Single and double mutations in a minibinder against a bacterial glutathione peroxidase

The target is a bacterial glutathione peroxidase, one of a family of enzymes that use a thiol to reduce peroxides. The sequence used may be one domain of the full protein.

Target sequence: MTTLHDFTATTLDGREQPLSAYAGKVVLVVNTASQCGFTPQYEGLEQLWRDFKQEGFVVLGFPCDQFGHQEPGTEEEIADFCSRNYGVTFPMFEKVDVNGPGAHPLWAWLRGERSGVMGDAIKWNFTKFLVGRDGRVIRRFAPRTAPAQLAGSIESALAHDEAPGHVG

The binder is a 63-residue minibinder with a loop at its start and two helices that face the target.

Starting binder sequence: QEGEETEKDKKEIKILMKLDKILKKLEAQGGDNEKVKKLIKIIKKIPNKLGKIFYKESLEEAQ

Predicted starting complex, target first:
């Protein structure tokens, strides 16, 4: 079975990162943009990262320019923006396409695992996919959904895959 | 679907997608005309402003 852990992505600073490095962690995968009305969600995403990272949670941010040309900058400019304006410390990756024939394989797979109400294509910036510790997609969240609203789903995912302390 | 998308989410996203299509058409047709370049710059901000409004509503609904 294909899972998150079968993919590799390039970090914002140019390193190849096998996503198998996140095995055993609950992962939130998000397409991002720096010039979007939803860009303030970086603050909430950073808060989720800080709140849950000690319990085995991580956020993976993927800049994407396919919606409104709201991420036109280079990877260096994107990194500078994220650090200076939102103090982002969770892993960020190189700019990718999420739809179409040039879509990064991870994003093609994510869309196939969980569709939105308007079909499987990514519709806008800040679409979110919650992935369990086993690398299987649990849920997809809409672009406008505030990160704080995901906390319950993250807690459930963290508890589900834990040792005997969770009901399961 | 399990995506927690609502009919409001769908309506809002459709608006943003329509504006993006219009912007892309203007960018493709604009060429070197300075008035069109200015117009494109102004219109480019509309999806951003609408996104801010939609997100502010989402935050209020989460309270």
């Amino acid at each position: 079975m294909t899972t998150l852990h079968d993919f590799t992505a390039t970090t914002l600073d140019g390193r190849e990162q096998p996503l198998s490095a996140y095995a055993g962690k609950v992962v939130l995968v998000v397409n991002t943009a720096s010039q979007c009305g939803f860009t303030p969600q970086y603050e909430g995403l950073e808060q989720l990262w800080r709140d849950f990272k000690q319990e085995g949670f991580v956020v993976l941010g993927f800049p994407c320019d396919q919606f409104g040309h709201q991420e036109p900058g280079t990877e260096e400019e994107i990194a500078d923006f994220c650090s200076r304006n939102y103090g982002v410390t969770f892993p960020m990756f190189e700019k990718v396409d999420v739809n179409g024939p040039g879509a990064h394989p991870l994003w093609a797979w994510l869309r196939g695992e969980r569709s939105g109400v308007m079909g499987d294509a990514i519709k806008w910036n800040f679409t979110k996919f919650l992935v369990g510790r086993d690398g299987r997609v649990i849920r997809r969240f809409a672009p406008r959904t505030a990160p704080a609203q995901l906390a319950g789903s993250i807690e459930s995912a963290l508890a589900h895959d834990e040792a005997p302390g969770h009901v399961g | 679907q399990e995506g927690e998308e609502t009919e409001k989410d769908k309506k809002e996203i459709k608006i943003l997608m329509k504006l993006d299509k219009i912007l892309k058409k203007l960018e493709a047709q604009g060429g070197d005309n300075e008035k069109v370049k200015k117009l494109i710059k102004i219109i480019k901000k509309i999806p951003n402003k609408l996104g801010k409004i939609f997100y502010k509503e989402s935050l209020e609904e989460a309270q």

The target's site is built mostly from loops: Q35 to G37, Q66 to Q70, G116 to M118, K123 with W124, and A142 to A146. Short helical stretches add F38, P40, Q41, P147 and Q149, and a strand adds R139, R140 and F141. The surface is mixed. F38, W124, V117 and M118 offer hydrophobic area, K123, R139, R140 and R144 carry positive charge, and several backbone groups are open to hydrogen bonds. The binder's first loop and helix 1 lie along the 116 to 144 region, while helix 2 runs past Q35 to Q41 and on towards R144 and Q149.

Every structure and every binding effect described here was calculated; none was measured in a laboratory. In each round, one or two mutations were made to the best design so far, called the reference. A mutant computed to be better became the next reference; otherwise the reference stayed.

Round 1. The mutations were L16I and K24Q, both in helix 1. L16 lay against the target's W124, and the side chain of K24 hydrogen-bonded to the backbone of Q66. The pair was computed to be neutral, so the reference stayed as it was. I16 still rested on W124, whereas Q24 held no lasting contact. Nearby, I13 exchanged M118 for F38, N48 gained C36, and F54 moved off F38. Leucine and isoleucine are both hydrophobic and alike in size, which probably explains why the W124 contact survived.

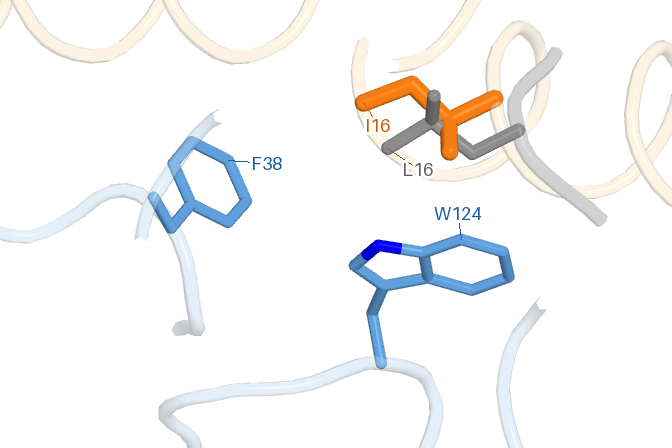
L16I in helix 1 of the binder, with the target's F38 and W124; the old side chain is gray, the new one orange and the target's residues blue. Dashes in these pictures mark polar contacts in a single prediction; only those that persist from model to model count as bonds in the text.

Round 2. The mutation was S58V, in helix 2. The side chain of S58 hydrogen-bonded to the backbone of R144 and to Q149, and it also touched R144. The change was predicted to destabilize the complex, and the reference was kept. The model did not place this mutant reliably, so its contacts cannot be read. A likely reason is that valine's side chain cannot form hydrogen bonds, leaving both of serine's partners unanswered.

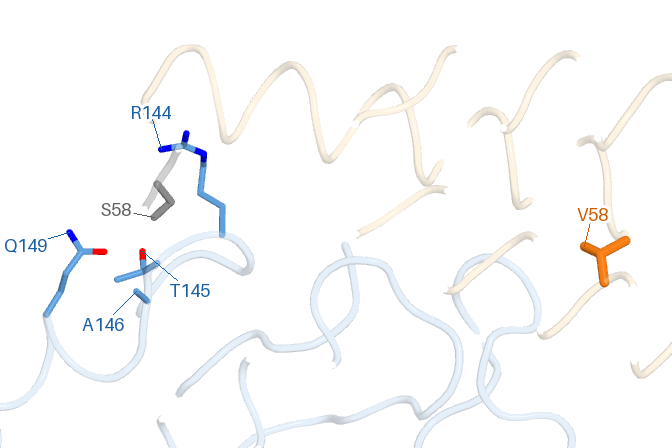
S58V, laid onto the earlier design's pose, with the target's R144, T145, A146 and Q149.

Round 3. The mutations were K10F in helix 1 and N48H in helix 2. K10 lay over V117 and M118, and the side chain of N48 hydrogen-bonded to the backbone of Q35 and G37. The pair was favored by the calculation and became the new reference. F10 covered the same V117 and M118. H48 kept the hydrogen bond to the Q35 backbone, gave up the one to G37, and came to rest on C36. Elsewhere, E5 lost touch with G116 and S58 lost its hydrogen bond to Q149. An aromatic ring plausibly suits V117 and M118 better than a charged chain does, but the two mutations arrived together and their shares are unknown.

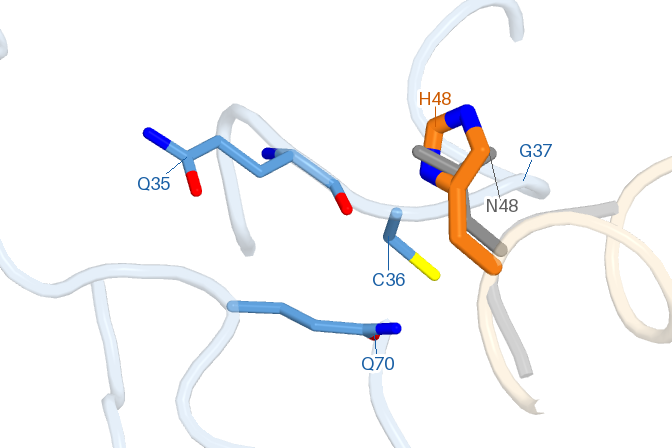
N48H in helix 2 of the binder, with the target's Q35, C36, G37 and Q70.

Round 4. The mutations were L16D and K52L. L16 was still against W124, and K52, in helix 2, lay on G37. Together they were computed to be strongly unfavorable, and the reference with F10 and H48 remained. No trustworthy placement came out for either new residue. Aspartate would set a negative charge where a hydrophobic side chain had met an aromatic one, a probable cost, though this round cannot separate it from any effect of K52L.

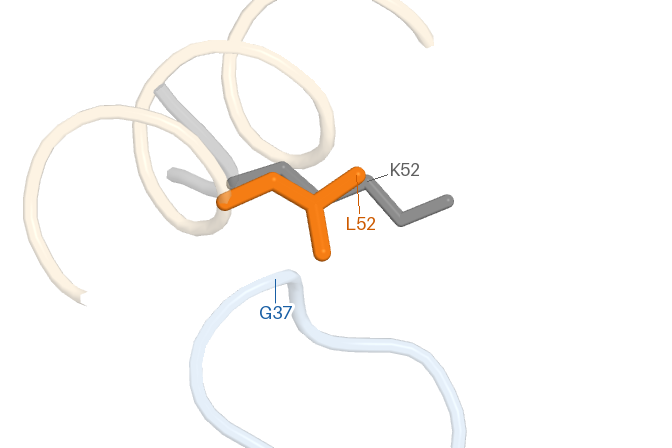
K52L in helix 2 of the binder, with the target's G37.

Round 5. The mutations were E4Q, in the first loop, and L16S. E4 lay against R139, and L16 against W124. The pair was strongly disfavored by the calculation, so the reference did not change. Again the mutant's pose was too uncertain to read contacts from. Glutamine lacks the negative charge that suits an arginine, and serine offers W124 little hydrophobic surface; either change, or both, could lie behind the result.

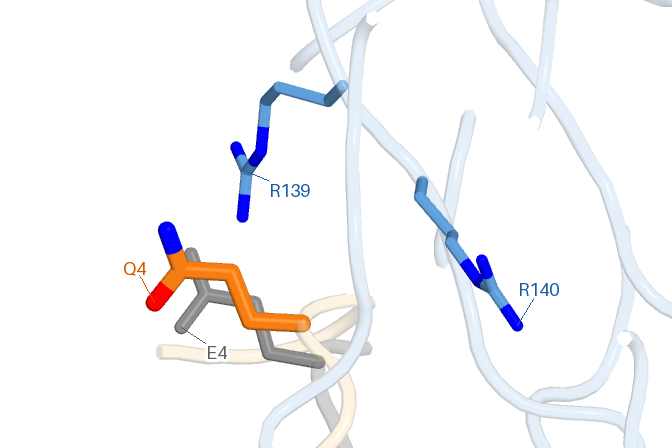
E4Q in the first loop of the binder, with the target's R139 and R140.

Round 6. The mutations were E27D, near the end of helix 1, and H48Y. E27 only grazed H69, while H48 hydrogen-bonded to the Q35 backbone and rested on C36. This pair was predicted to stabilize the complex and was carried forward as the reference. D27 had no lasting contact with the target. Y48 gave up the hydrogen bond but spread over Q35, C36 and G37. E5 touched G116 again, and S58 regained its hydrogen bond to Q149. The larger ring of tyrosine, covering more of the loop, is the likelier source of the gain, although E27D was not tested alone.

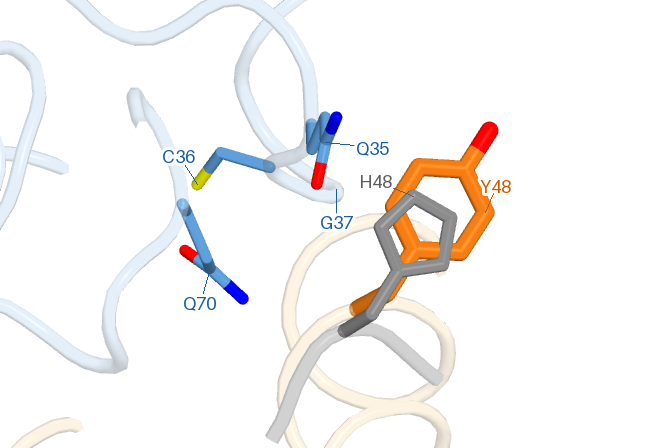
H48Y in helix 2 of the binder, with the target's Q35, C36, G37 and Q70.

Round 7. The mutations were E5N, in the first loop, and Y48N. E5 was a busy residue: it touched G116, V117 and A142, its side chain hydrogen-bonded to the V117 backbone, and it formed salt bridges with K123 and R140. Y48 covered Q35, C36 and G37. The pair was computed to be strongly unfavorable, and the reference stayed. The mutant's contacts could not be determined with confidence. Asparagine has neither glutamate's charge nor tyrosine's ring, so something useful was probably lost at each position, in proportions the round cannot show.

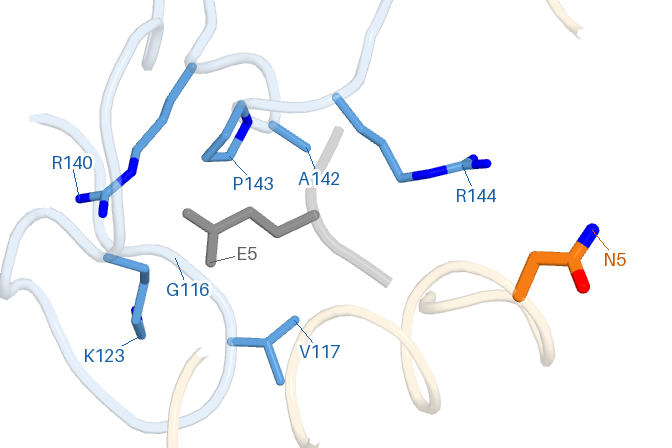
E5N, laid onto the earlier design's pose, with the target's G116, V117, K123, R140, A142, P143 and R144.

Round 8. The mutation was F10Q, on its own. F10 lay against V117, M118 and K123. The change was disfavored by the calculation, and F10 was retained. Q10 still touched V117 and M118 but not K123. E5 lost its salt bridge with K123, I13 left F38, and K14 picked up M118. Because this was a single mutation, the predicted loss belongs to position 10, where a polar chain seems a poorer match for V117 and M118 than an aromatic ring.

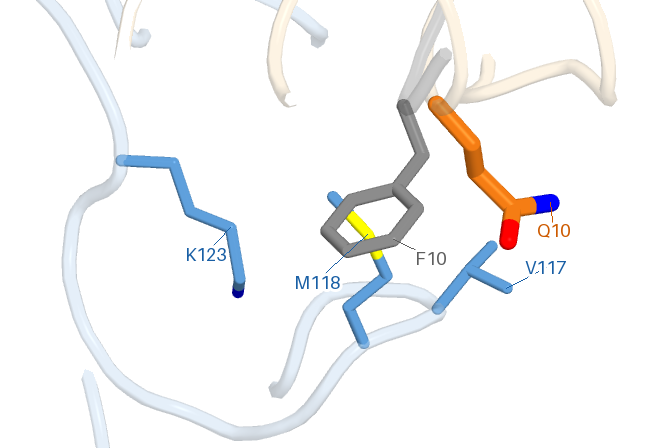
F10Q in helix 1 of the binder, with the target's V117, M118 and K123.

Round 9. The mutations were G3I, in the first loop, and S58E. G3 used its backbone to hydrogen-bond with the backbone of A142 and with T145. The side chain of S58 hydrogen-bonded to the backbone of R144 and A146 and to Q149, and it touched R144. The pair was predicted to destabilize the complex strongly, so neither mutation was kept. I3 merely brushed R139, F141 and Q149, without the backbone hydrogen bonds. E58 formed a salt bridge with R144 and kept the bond to the A146 backbone, but not those to the R144 backbone or Q149. The new charge pair apparently did not make up for the hydrogen bonds lost across the two positions.

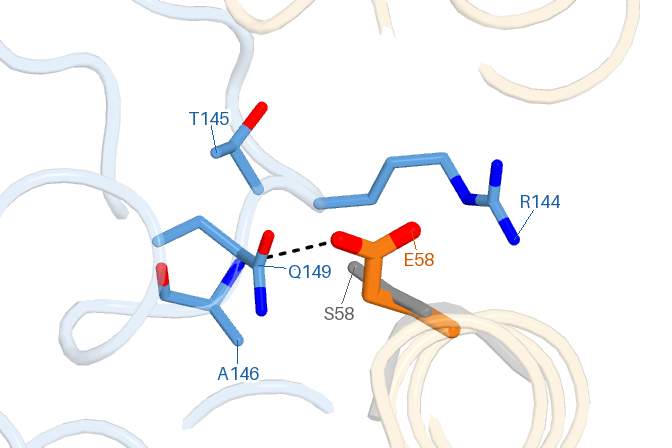
S58E in helix 2 of the binder, with the target's R144, T145, A146 and Q149.

Round 10. The mutation was Y55S, in helix 2. Y55 lay across F38, P40, Q41 and A146. The change was computed to be strongly unfavorable, and the tyrosine stayed. S55 reached only F38. E5 also lost its contacts with G116 and V117, and the backbone of F54 no longer hydrogen-bonded to R144. Serine is probably too small to fill the space of a tyrosine ring here.

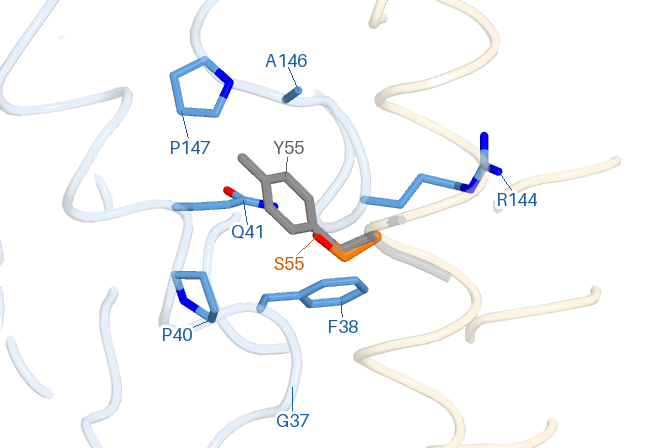
Y55S in helix 2 of the binder, with the target's G37, F38, P40, Q41, R144, A146 and P147.

Round 11. The mutation was G51E, in helix 2. G51 did no more than graze G37 and F38. The change was favored by the calculation and became the reference. E51 lay against C36, G37 and F38, and its side chain hydrogen-bonded to the G37 backbone, Q70 and W124. F54 gained contact with R144, while D9 no longer packed against R144 and I13 left F38. Glycine has no side chain to offer, so the gain plausibly comes from the new contacts and hydrogen bonds of glutamate.

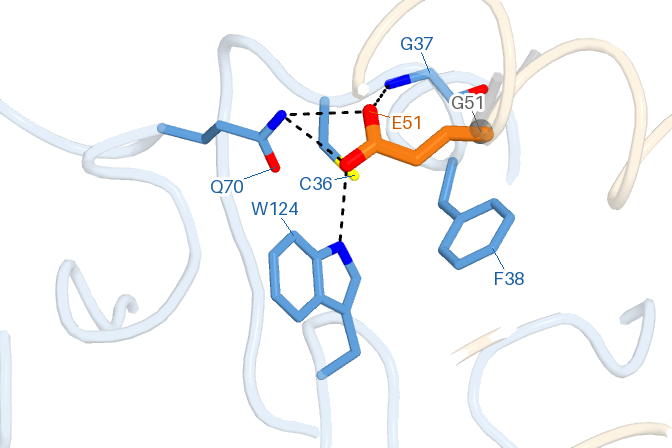
G51E in helix 2 of the binder, with the target's C36, G37, F38, Q70 and W124.

Round 12. The mutations were E2A, in the first loop, and F10K, which restored the starting residue at position 10. E2 made slight contact with R139 and F141, and F10 lay against V117, M118 and K123. The pair was strongly disfavored by the calculation, leaving the reference with E51 in place. The model gave no dependable position for either residue. Lysine exchanges a hydrophobic ring for a positive charge close to K123, a likely part of the cost, but E2A may have added to it.

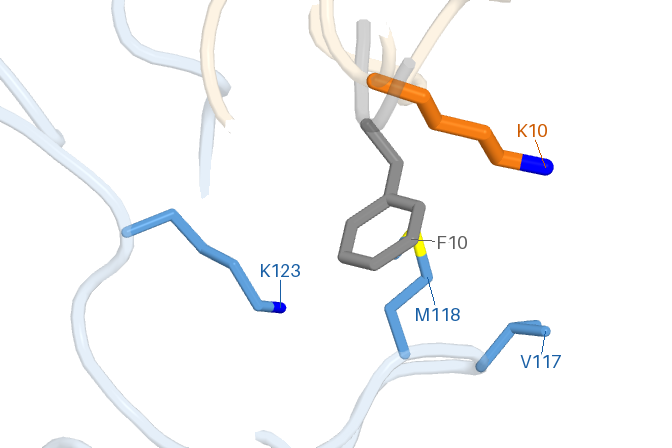
F10K in helix 1 of the binder, with the target's V117, M118 and K123.

Round 13. The mutation was E5L, alone. E5 touched G116, V117, K123 and A142, hydrogen-bonded through its side chain to the V117 backbone, and formed a salt bridge with K123. The change was predicted to destabilize the complex strongly, and E5 was kept. The mutant's placement was too doubtful to interpret. Leucine is close to glutamate in size but has no charge and cannot hydrogen-bond through its side chain, which suggests that E5's polar contacts matter more than its bulk.

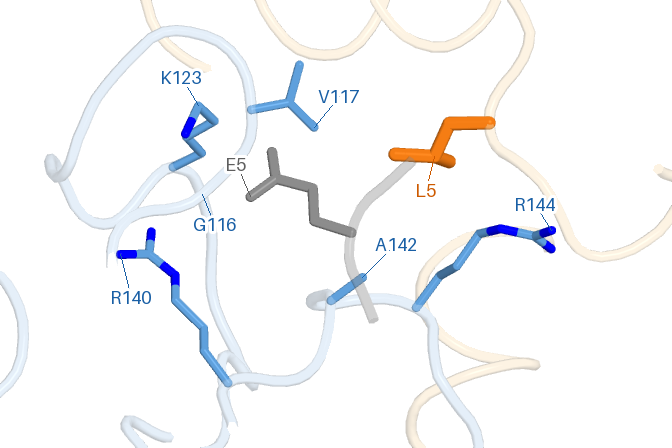
E5L, laid onto the earlier design's pose, with the target's G116, V117, K123, R140, A142 and R144.

Round 14. The mutation was Q1N, at the very start of the binder. Q1 made only marginal contact with R139. The change was computed to make no real difference, and Q1 was kept. N1 met R139 just as lightly, and M17 gained contact with K123. Both residues are neutral and polar, and with so little contact at stake a flat result is unsurprising.

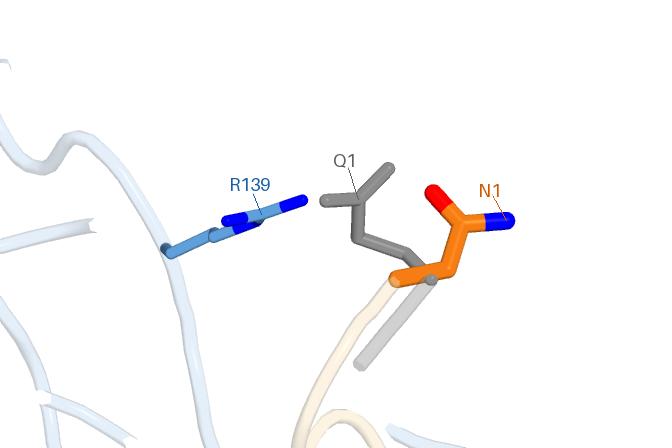
Q1N at the start of the binder, with the target's R139.

Round 15. The mutations were F10K and Y55W. F10 lay against V117, M118 and K123, and Y55 against F38, P40, Q41 and A146. Together they were computed to be unfavorable, and the reference was unchanged. K10 held no lasting contact, whereas W55 kept all four of tyrosine's. M17 gained K123, while E5 lost its packing on K123, K52 left G37 and F54 left R144. The missing contacts at position 10 are the more probable cause, since the aromatic contacts at 55 were preserved.

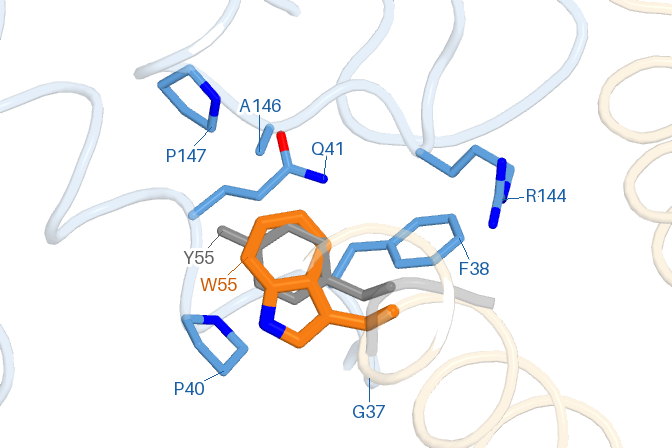
Y55W in helix 2 of the binder, with the target's G37, F38, P40, Q41, R144, A146 and P147.

Round 16. The mutation was E51D. E51 lay against C36, G37 and F38 and hydrogen-bonded to the G37 backbone, Q70 and W124. The change was predicted to destabilize the complex strongly, so E51 remained. Yet D51 showed the same set of contacts; only M17's touch on W124 and F54's on R144 disappeared. Aspartate is shorter with the same charge, but the contacts do not explain so large a predicted loss.

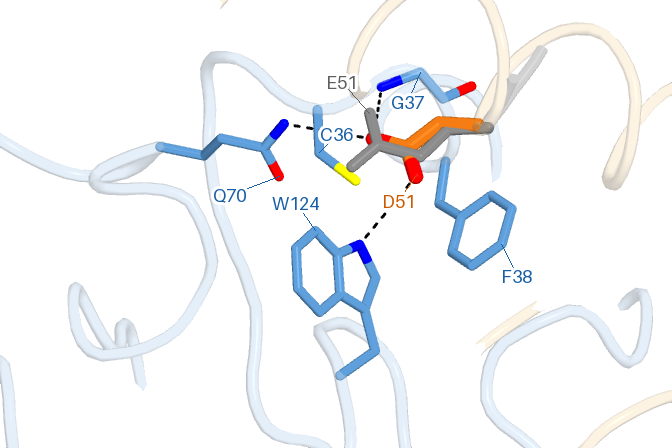
E51D in helix 2 of the binder, with the target's C36, G37, F38, Q70 and W124.

Round 17. The mutations were F10K and A62M, the latter near the end of helix 2. F10 had its usual place over V117, M118 and K123, and A62 lay against Q149. The pair was computed to be strongly unfavorable, and the reference stood. No reliable pose was available. Charge replacing a hydrophobic ring at position 10 is again a plausible contributor; what A62M did cannot be told.

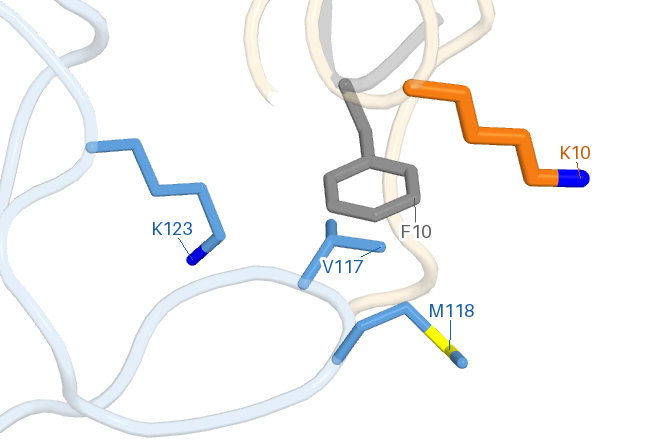
F10K, laid onto the earlier design's pose, with the target's V117, M118 and K123.

Round 18. The mutations were E12Q, in helix 1, and Y55W. E12 formed a salt bridge with R144, and Y55 covered F38, P40, Q41 and A146. The calculation put the pair level with the reference, which was not replaced. Q12 hydrogen-bonded to R144 instead, and W55 kept tyrosine's contacts and added P147. I13 gained F38 and M17 gained K123, but K52 left G37 and F54 lost both its packing and its backbone hydrogen bond with R144. Tryptophan, also large and aromatic, seems able to stand in for tyrosine here.

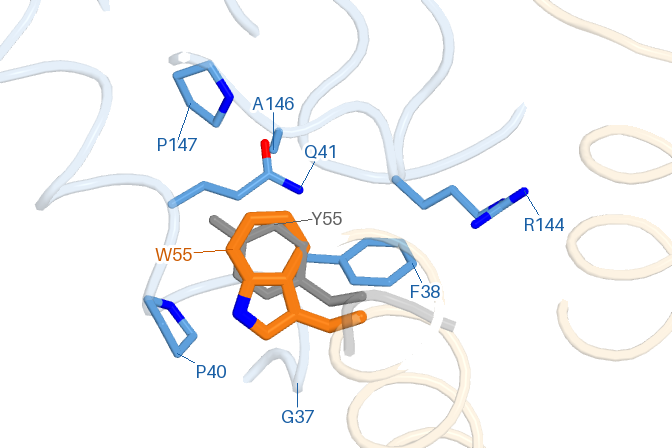
Y55W in helix 2 of the binder, with the target's G37, F38, P40, Q41, R144, A146 and P147.

The best design overall was the one from round 11. It differs from the start by K10F, E27D, N48Y (reached through histidine) and G51E, and it is computed to be strongly favorable compared with the starting binder.

Final binder sequence: QEGEETEKDFKEIKILMKLDKILKKLDAQGGDNEKVKKLIKIIKKIPYKLEKIFYKESLEEAQ

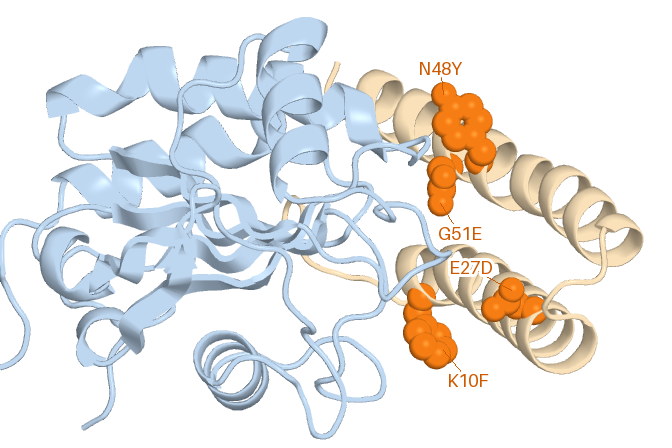
The whole final complex, with the target in pale blue, the binder in pale orange, and the side chains that differ from the start as orange spheres.

What does this target want from a binder? The predictions favor a negatively charged residue at position 5, where glutamate can pair with K123 and hydrogen-bond to the V117 backbone; leucine alone was strongly disfavored. They favor an aromatic at position 10, over V117 and M118: glutamine alone was worse, and lysine did poorly in every pair that included it. Position 55 needs a large aromatic to cover F38, P40, Q41 and A146. Serine fell far short, while tryptophan looked tolerable in a pair that came out level.

Along the Q35 to G37 loop, tyrosine at 48 and glutamate at 51 are favored. The case for 48 rests on paired mutations, whereas glutamate at 51 was tested alone, and even aspartate was a poor substitute. Position 58 suits a small side chain that can hydrogen-bond to the R144 backbone and Q149: valine was worse alone, and glutamate did badly alongside G3I. Position 16 appears to want a hydrophobic residue against W124, since isoleucine was tolerated and the pairs with aspartate or serine failed. Glycine at 3 and glutamate at 4 look worth keeping, with the same doubt about paired changes.

The things to avoid, then, are polar or positively charged side chains over V117 and M118, the removal of negative charge facing K123, and small residues where an aromatic covers F38. At the edges, as at position 1, changes are expected to matter little.